The target was the intracellular proteinase inhibitor BsuPI domain-containing protein from Halobacteria.

Target sequence: MSPADGPTGKREDRHGFDDTKSPITDALGKFVPQAIVKRSLSLSVRTDKETYAPGEPVELTVEIENRLPLPVAVHTPTHRLWGWTVDGELEASDEQIYLPESPSKLSFRAGERKVLTQTWNGLLKRVGDDDTPTRWVEPTCGVHEIGAYLALDGTRPEDTTEIRIAD

Starting antibody Fv, numbered sequentially along each chain: VH: EVQLVESGGDLVKPGGSLKLSCAASGFTFDNYYMSWVRQTPDKRLEWVATIKHGGRLKYYPDSVKGRFTISRDNAKNTLYLQMSSLKSEDSAMYYCARNPRFSSEDPPYWGQGTLVTVSA VL: DIVMTQSPSSLTVTAGEKVTMSCTSSQSLFMSYNGKNRLTWYQQKPGQPPKVLIYWASNRDSGVPDRFTGSGSGTDFTLTISSVQAEDLAVYYCQNYYANRLTFGGGTKLELK

Predicted structure:
Amino acid sequence: MSPADGPTGKREDRHGFDDTKSPITDALGKFVPQAIVKRSLSLSVRTDKETYAPGEPVELTVEIENRLPLPVAVHTPTHRLWGWTVDGELEASDEQIYLPESPSKLSFRAGERKVLTQTWNGLLKRVGDDDTPTRWVEPTCGVHEIGAYLALDGTRPEDTTEIRIAD
Amino acid sequence: EVQLVESGGDLVKPGGSLKLSCAASGFTFDNYYMSWVRQTPDKRLEWVATIKHGGRLKYYPDSVKGRFTISRDNAKNTLYLQMSSLKSEDSAMYYCARNPRFSSEDPPYWGQGTLVTVSA
Amino acid sequence: DIVMTQSPSSLTVTAGEKVTMSCTSSQSLFMSYNGKNRLTWYQQKPGQPPKVLIYWASNRDSGVPDRFTGSGSGTDFTLTISSVQAEDLAVYYCQNYYANRLTFGGGTKLELK
């Protein structure tokens, strides 16, 4: 699942729906200021191994936890809910990505922990221009940073970890 | 007000051990990665250790790996550095540091330091 | 794995002169996801601990005078003092944060004549 696609699964059609559920619980989370909600969400990232060969795929696991005993929701300015990085580059790429304003919502039940997975193919994407094609290059041997973040305005829950790439 | 107060620096003999402490206040301690940084007599700054907010994940340069252990007690808002097998090149002023959070405009912050001298 | 190189190692200037010092990184410090560089400048006056001067390569910390300017991106960074004053006598360090590691430059010592 791509970070740009994010988690989905919201119910859409509500005509004829049951009023005795969710609205009261969801409303309780709205009493918490968004600045507090954002700081109460924790994000962690880990990888399947500590050391990899050049070009070996890396499995990322990202966990996002609502530390409040109340359901909460946060909004992202675009459809991107979260992102992952290699050495500070979004999706291990030098591509400039423009995402138009398209606010999205991410909701958590009280104490909920969401688990997200992503595979990095172990290569860096280097976009070309009119004269050069897109290239996929191996990262250098040594220590590399793997990061993840929740794509909120302002304060973003985030985490980083390290891996080693060695022959 | 953010405060980091180091303690435990002392004169020790080579091969000896020492435990440094850093008391933190004025911020939510368990939201931040914490580091130890040292300044040697020649004024070089050297990273010594980093610990993530959960306390389980720790990182060290090769110069101290296996000899130093960083730890934290989030209930006491305290950072520690356990040093063993000390060498003369470990003589330095040791600073407790709060790592920055680049996504939230929280700059780094350093304590005042505690002096460690390793001498026969 | 990142090497930070500062130059020059020392400078002697007169008050009022413009001073420029450089910091280079063996790897890019640019974070494309937020458009920022992971580069901090520190000032250390004699007998004091290091103090944050500029973070994210160009942002002055609270209370830092306008004469201090950080610039650059990627691998090459510059600290400029537009008109050096007596209180600027210090050693200046650049530093990055990468993969939960901190790496420092060797420092540039600023002296006044």
């Amino acid at each position: 699942m791509s970070p740009a696609d994010g988690p989905t699964g919201k119910r859409e059609d509500r005509h004829g729906f049951d009023d005795t559920k969710s609205p009261i619980t969801d409303a309780l989370g709205k009493f918490v200021p968004q600045a507090i909600v954002k700081r109460s969400l924790s994000l962690s990232v880990r990888t399947d191994k500590e050391t990899y060969a050049p070009g070996e795929p890396v499995e990322l696991t990202v966990e996002i936890e609502n530390r409040l005993p109340l359901p909460v929701a946060v909004h992202t300015p675009t459809h991107r809910l979260w992102g992952w990085t290699v050495d500070g580059e979004l999706e291990a790429s030098d591509e400039q990505i423009y995402l138009p304003e398209s606010p999205s919502k991410l909701s958590f039940r009280a104490g909920e922990r969401k688990v997200l997975t992503q595979t990095w193919n172990g290569l860096l994407k280097r976009v070309g221009d009119d004269d050069t094609p897109t290239r996929w290059v191996e990262p250098t041997c040594g220590v590399h940073e793997i990061g993840a973040y929740l794509a909120l305005d302002g304060t973003r829950p985030e985490d980083t970890t390290e891996i080693r790439i060695a022959d | 007000e953010v405060q980091l107060v180091e303690s435990g620096g002392d004169l020790v003999k080579p091969g000896g051990s020492l435990k440094l402490s850093c008391a933190a206040s004025g911020f939510t301690f368990d939201n931040y990665y914490m580091s130890w940084v040292r300044q040697t007599p020649d004024k070089r700054l050297e990273w010594v250790a980093t610990i993530k907010h959960g306390g389980r994940l720790k990182y060290y340069p090769d110069s101290v790996k296996g000899r130093f252990t960083i730890s934290r007690d989030n209930a006491k808002n305290t950072l520690y550095l356990q040093m063993s097998s000390l060498k003369s090149e470990d003589s330095a002023m040791y600073y407790c540091a709060r790592n920055p959070r680049f996504s939230s405009e929280d700059p780094p912050y350093w304590g005042q330091g505690t002096l460690v001298t390793v001498s026969a | 794995d990142i090497v930070m190189t500062q130059s020059p190692s020392s400078l002697t200037v007169t008050a009022g002169e413009k001073v420029t010092m450089s910091c280079t990184s063996s790897q890019s410090l640019f974070m494309s996801y937020n458009g920022k560089n992971r580069l901090t400048w520190y000032q250390q006056k004699p007998g004091q601990p290091p103090k944050v001067l500029i973070y994210w390569a160009s942002n002055r910390d609270s209370g830092v005078p306008d004469r201090f300017t950080g610039s650059g991106s990627g691998t090459d960074f510059t600290l400029t003092i537009s008109s050096v004053q007596a209180e600027d006598l210090a050693v200046y360090y650049c530093q990055n944060y990468y993969a939960n590691r901190l790496t420092f430059g060797g420092g540039t010592k600023l002296e006044l004549k």

All structures and effects reported here came from computational prediction rather than measurement.

## Step 1: light-chain S32G+Y33L+R38T

Three edits were made in CDR-L1. Light-chain S32 had hydrogen-bonded to the backbone of target G88 and L90, while light-chain Y33 lay against target T85 and Y149 and bonded to E158. Light-chain R38 had bonded to the target's D87 backbone and formed a salt bridge with its E145.

When S32G+Y33L+R38T was modeled, the complex was greatly destabilized, and the starting design remained the template. No reliable pose emerged. Losing a salt bridge to this acidic surface may have contributed, but the edits could not be separated.

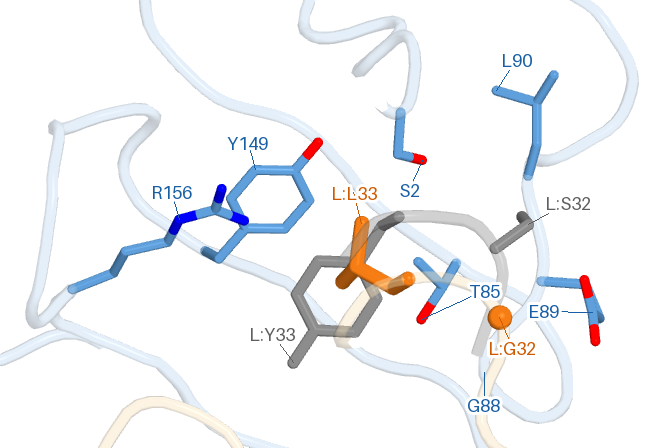
Light-chain Y33L and S32G, with old side chains in gray, new in orange, and target residues including T85, G88, L90 and Y149 in blue. Only one of the repeated predictions is pictured each time, with dashes for its possible hydrogen bonds; the discussion ignores those that don't recur across predictions.

## Step 2: heavy-chain N31K + light-chain Y98F

Heavy-chain N31 had hydrogen-bonded to target R67. Light-chain Y98 had rested on target D87, bonding to it and to the V143 backbone.

Predicted binding, given N31K+Y98F, rose, and this variant became the template. Heavy-chain K31 lay along target R39 and bonded to its backbone, while light-chain F98 sat against target D87 and H144. The longer lysine may have reached a better anchor, or a ring without its hydroxyl may have fitted more easily; neither edit was tested alone.

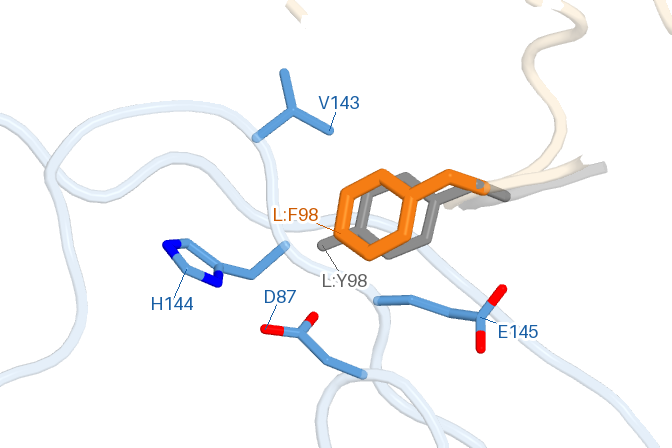
Light-chain Y98F beside target D87, V143, H144 and E145.

## Step 3: heavy-chain S103E

In CDR-H3, heavy-chain S103 had contacted target R156 and E158, hydrogen-bonding to the latter.

With S103E in place, the binder was predicted to underperform the template, and the edit was dropped. The glutamate only grazed target R39, although light-chain Y33 gained bonds to target R156 and E158. A longer, negatively charged side chain probably suited the space beside target E158 poorly.

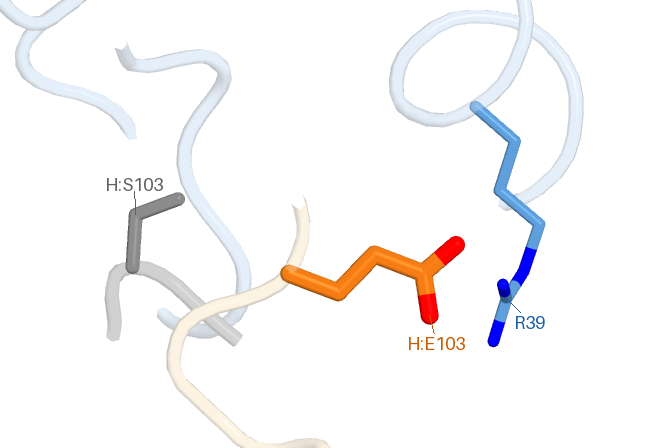
Heavy-chain S103E near target R39, with the old binder superimposed on the new pose.

## Step 4: light-chain R101S

Light-chain R101, in CDR-L3, had formed a salt bridge with target E162 while lying near the like charge of target R164.

With R101S, modeled binding weakened sharply, so the arginine stayed. The variant could not be placed on the target with confidence. Serine is short and uncharged, and the lost salt bridge apparently mattered more than any relief from repulsion.

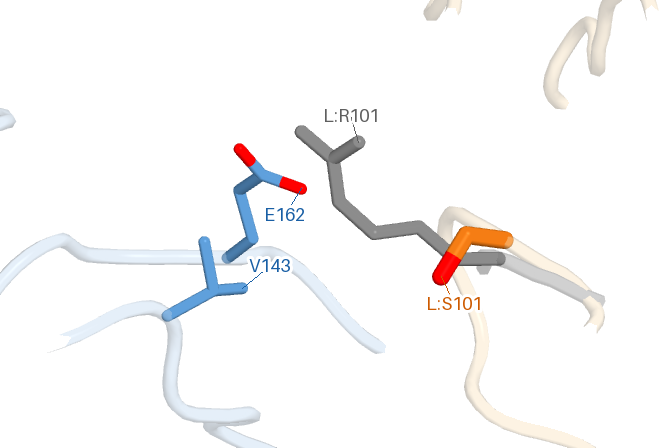
Light-chain R101S with target V143 and E162, the variant superimposed on the earlier design's pose.

## Step 5: heavy-chain S103T

This edit added a methyl group to heavy-chain S103, which had touched target R156 and hydrogen-bonded to E158.

For this binder, S103T helped predicted binding and was carried forward. The threonine kept those contacts, reached target Y149 and added a bond from its own backbone to E158. Heavy-chain H53 and R101 also engaged target E158, and heavy-chain T28 met target R39, although light-chain Y33 lost contact with target T85 and L90. The branched side chain probably filled a small space and steadied the loop while preserving the hydroxyl.

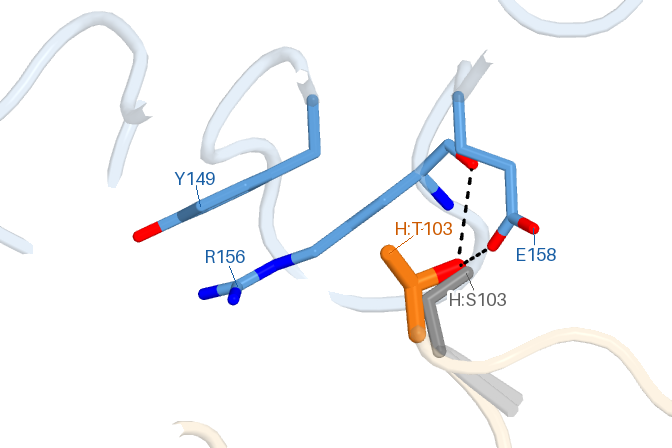
Heavy-chain S103T among target Y149, R156 and E158.

## Step 6: heavy-chain T103Q

Glutamine replaced heavy-chain T103, which had nestled against target Y149, R156 and E158 and bonded to E158 through both side chain and backbone.

The binder bearing T103Q fell far below the template in the prediction, and threonine was retained. The glutamine merely brushed target R156 and E158, and heavy-chain T28 and R101 lost their recently gained packing. Since neutral glutamine fared poorly, as glutamate had, length seemed a likelier shared cause than charge.

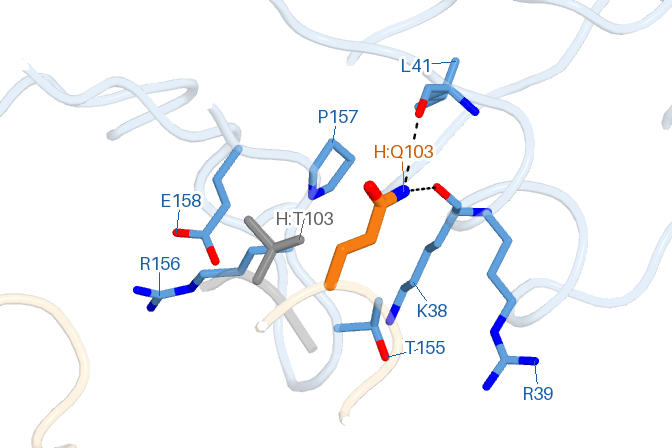
Heavy-chain T103Q near target R39, R156 and E158, with the old binder superimposed on the new pose.

## Step 7: light-chain N100R

Light-chain N100, in CDR-L3, had hydrogen-bonded to target T160.

When N100R was modeled, the complex was essentially unaffected, and the template was left unchanged. The arginine formed a salt bridge with target E162, but the T160 bond disappeared and heavy-chain Y59 lost its contact with E162. The gains and losses appeared to cancel.

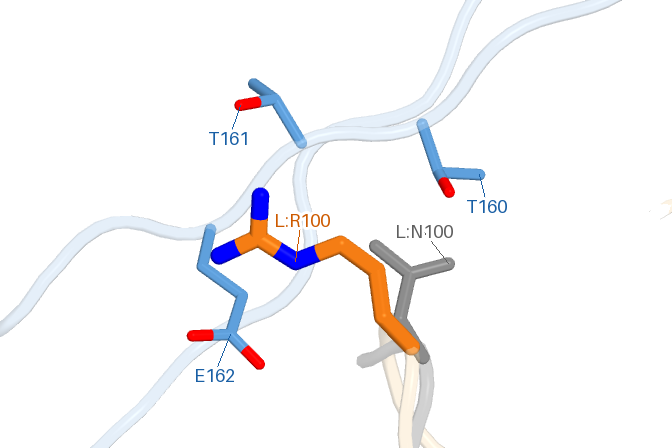
Light-chain N100R alongside target T160, T161 and E162.

## Step 8: heavy-chain R101W

Heavy-chain R101, in CDR-H3, had bonded to the backbone of target R156 and lain against E158.

Computed binding, given R101W, dropped, and the edit was discarded. The tryptophan made only glancing contact with target E158 and T160. A few contacts appeared elsewhere, but heavy-chain Y33 lost a bond to target T160 and heavy-chain T28 left target R39. A bulky neutral ring probably matched this acidic patch less well than a flexible cation.

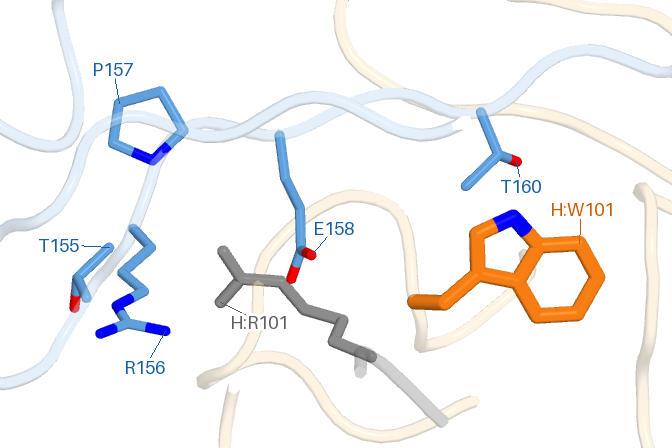
Heavy-chain R101W near target R156, E158 and T160.

## Step 9: heavy-chain Y33S

In CDR-H1, heavy-chain Y33 had hydrogen-bonded to target D159 and to both the side chain and backbone of T160.

With Y33S in place, the binder was predicted to fall well short of the template, which was kept. The serine made no lasting contact, and heavy-chain H53 and T103 each lost a bond to target E158. Serine was probably too short to reach the target strand, and the missing ring may have loosened neighboring contacts.

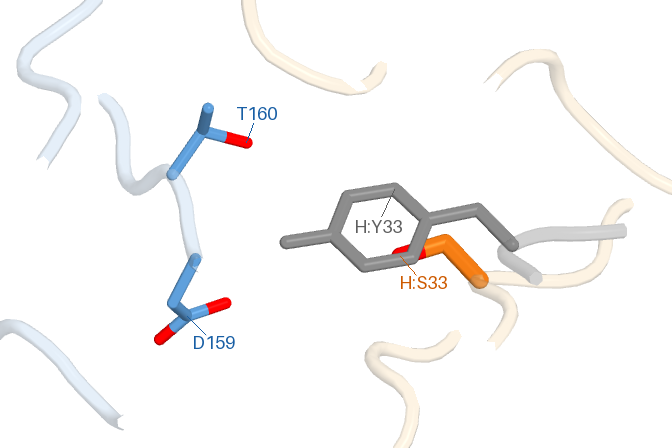
Heavy-chain Y33S opposite target D159 and T160.

## Step 10: heavy-chain F102P

Heavy-chain F102 had pressed against target Y149, E158 and T160, with its backbone bonded to E158.

With F102P, predicted binding weakened, and phenylalanine was retained. The proline touched only target E158, and heavy-chain Y33 and H53 each lost a hydrogen bond, although light-chain Y33 gained contacts. Proline lacks both a broad aromatic face and a backbone amide hydrogen, and either absence could have accounted for the decline.

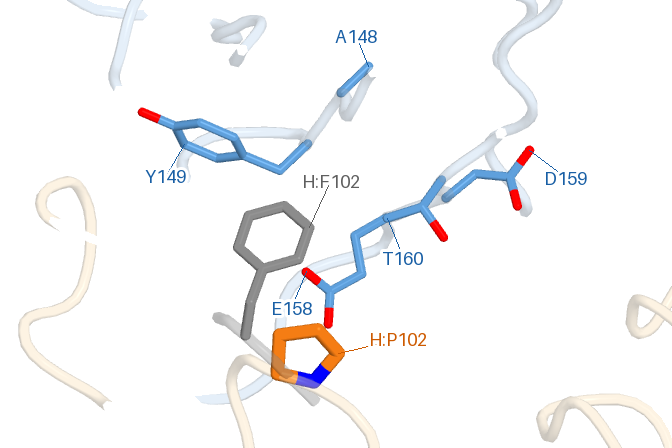
Heavy-chain F102P with target A148, Y149, E158, D159 and T160.

## Step 11: heavy-chain Y33H+R101K + light-chain Y33L

Heavy-chain Y33 had bonded to target D159 and T160, and heavy-chain R101 had engaged target R156 and E158. Light-chain Y33 had rested on target Y149 and bonded to R156 and the G88 backbone.

For this binder, the three edits together helped modeled binding, giving a new template. Heavy-chain H33 bonded to target T160, and heavy-chain K101 stayed against target E158. Light-chain L33 kept the backbone bond and fitted among target T85, L90 and Y149, while light-chain S32 lost its contacts with target E89 and L90. Heavy-chain D30 gained a salt bridge with target R67, and heavy-chain H53 gained bonds to target D159 and the L43 backbone.

The somewhat smaller side chains may have let the loops settle more closely, though no single edit could be credited. The result also suggested that light-chain Y33L had not by itself caused the loss in step 1.

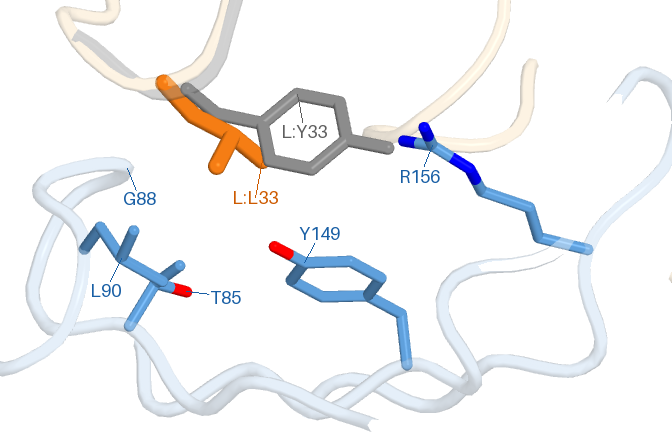
Light-chain Y33L among target T85, G88, L90, Y149 and R156.

## Step 12: heavy-chain H33Y+T103S + light-chain F98Y

Three positions reverted to their starting residues. Heavy-chain H33 had bonded to target T160, heavy-chain T103 had contacted target Y149, R156 and E158, and light-chain F98 had lain against target D87, H144 and E145.

The binder bearing these reversions was predicted to perform far worse than the template and was set aside. Both tyrosines recovered their earlier hydrogen bonds, and the serine bonded to target R156 and E158 but packed only against Y149. Heavy-chain H53 lost its bonds to target L43 and D159, and light-chain L33 left target L90. Extra hydrogen bonds at the edited sites apparently did not offset a poorer surrounding fit. Step 5 implicated T103S, but its share here was unknown.

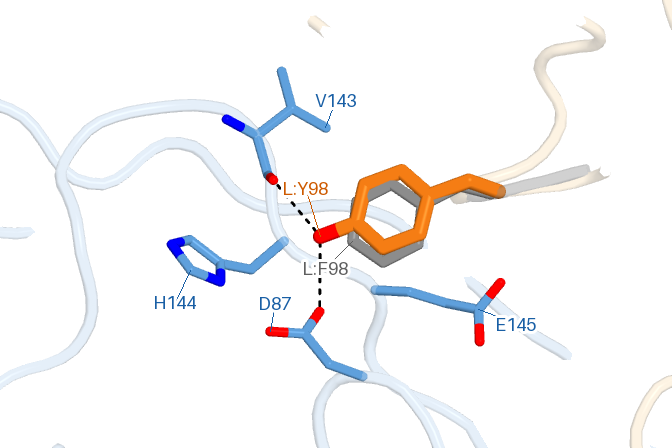
Light-chain F98Y beside target D87, V143, H144 and E145.

## Step 13: heavy-chain E105D + light-chain F30L

Neither heavy-chain E105 nor light-chain F30 had touched the target consistently.

When E105D+F30L was modeled, the complex was destabilized, and neither edit was kept. The new residues likewise made no stable contact, and heavy-chain T28 parted from target R39. The contacts at the edited sites did not explain the result.

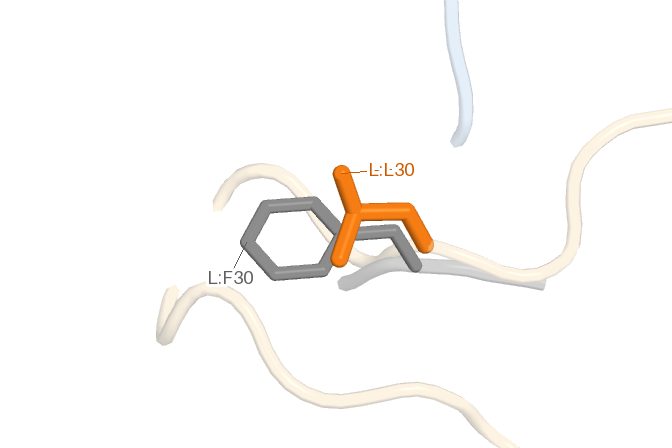
Light-chain F30L, with the old binder superimposed on the new pose and no target residue close enough to draw.

## Step 14: heavy-chain D30I + light-chain F98V+R101K

Heavy-chain D30 had formed a salt bridge with target R67, and light-chain F98 had covered target D87, H144 and E145. Light-chain R101 had touched target V143 and paired with E162.

Expected binding, given D30I+F98V+R101K, dropped steeply, and the template stood. The binder adopted a different pose, in which heavy-chain I30 scarcely reached target R39 and R67, light-chain V98 met target V143 and R164, and light-chain K101 paired with target E50. Disturbing two salt bridges and an aromatic contact at once probably unseated the earlier arrangement.

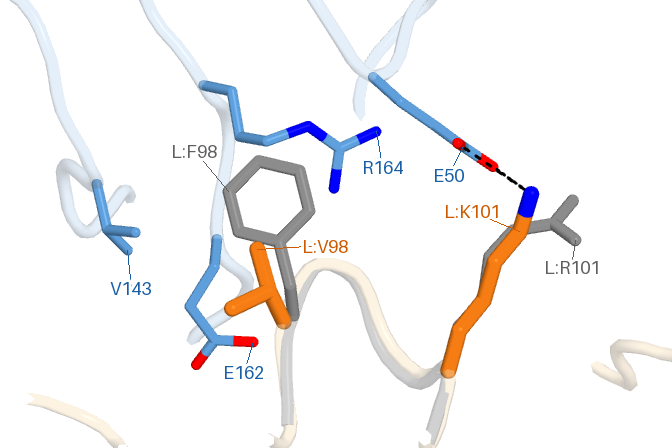
Light-chain F98V and R101K with target E50, V143, E162 and R164, the old binder superimposed on the new pose.

## The resulting design and the target's preferences

The best design was the template from step 11, which carried heavy-chain N31K+Y33H+R101K+S103T and light-chain Y33L+Y98F. Its predicted binding was far better than that of the starting design, and its interface was modeled with confidence.

Final sequence: VH: EVQLVESGGDLVKPGGSLKLSCAASGFTFDKYHMSWVRQTPDKRLEWVATIKHGGRLKYYPDSVKGRFTISRDNAKNTLYLQMSSLKSEDSAMYYCARNPKFTSEDPPYWGQGTLVTVSA VL: DIVMTQSPSSLTVTAGEKVTMSCTSSQSLFMSLNGKNRLTWYQQKPGQPPKVLIYWASNRDSGVPDRFTGSGSGTDFTLTISSVQAEDLAVYYCQNYFANRLTFGGGTKLELK

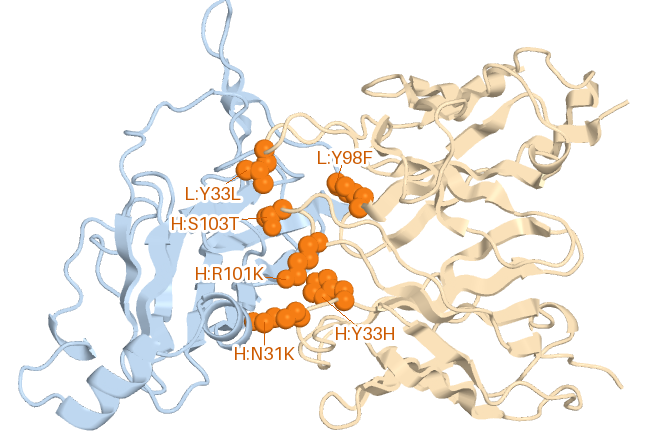
The whole final complex, with the target in pale blue, the binder in pale orange and side chains that differ from the start as orange spheres.

The predictions favored a binder that followed the target's acidic strand from E158 to E162. Single edits supported a flexible cation at heavy-chain 101, an aromatic ring with a free backbone amide at heavy-chain 102, threonine at heavy-chain 103, and arginine at light-chain 101 opposite target E162. Heavy-chain 33 appeared to need a hydrogen-bonding ring that reached target T160. Heavy-chain K52 and light-chain R38 supplied salt bridges to target D159 and E145, respectively, though neither was tested alone.

On the less direct evidence of combined edits, the predictions also favored leucine at light-chain 33 against target T85, L90 and Y149, phenylalanine at light-chain 98 against target D87 and H144, and lysine at heavy-chain 31 along target R39. They disfavored long side chains at heavy-chain 103, tryptophan at heavy-chain 101, proline at heavy-chain 102, serine at heavy-chain 33, and edits that gave up the salt bridges to the target's acidic residues.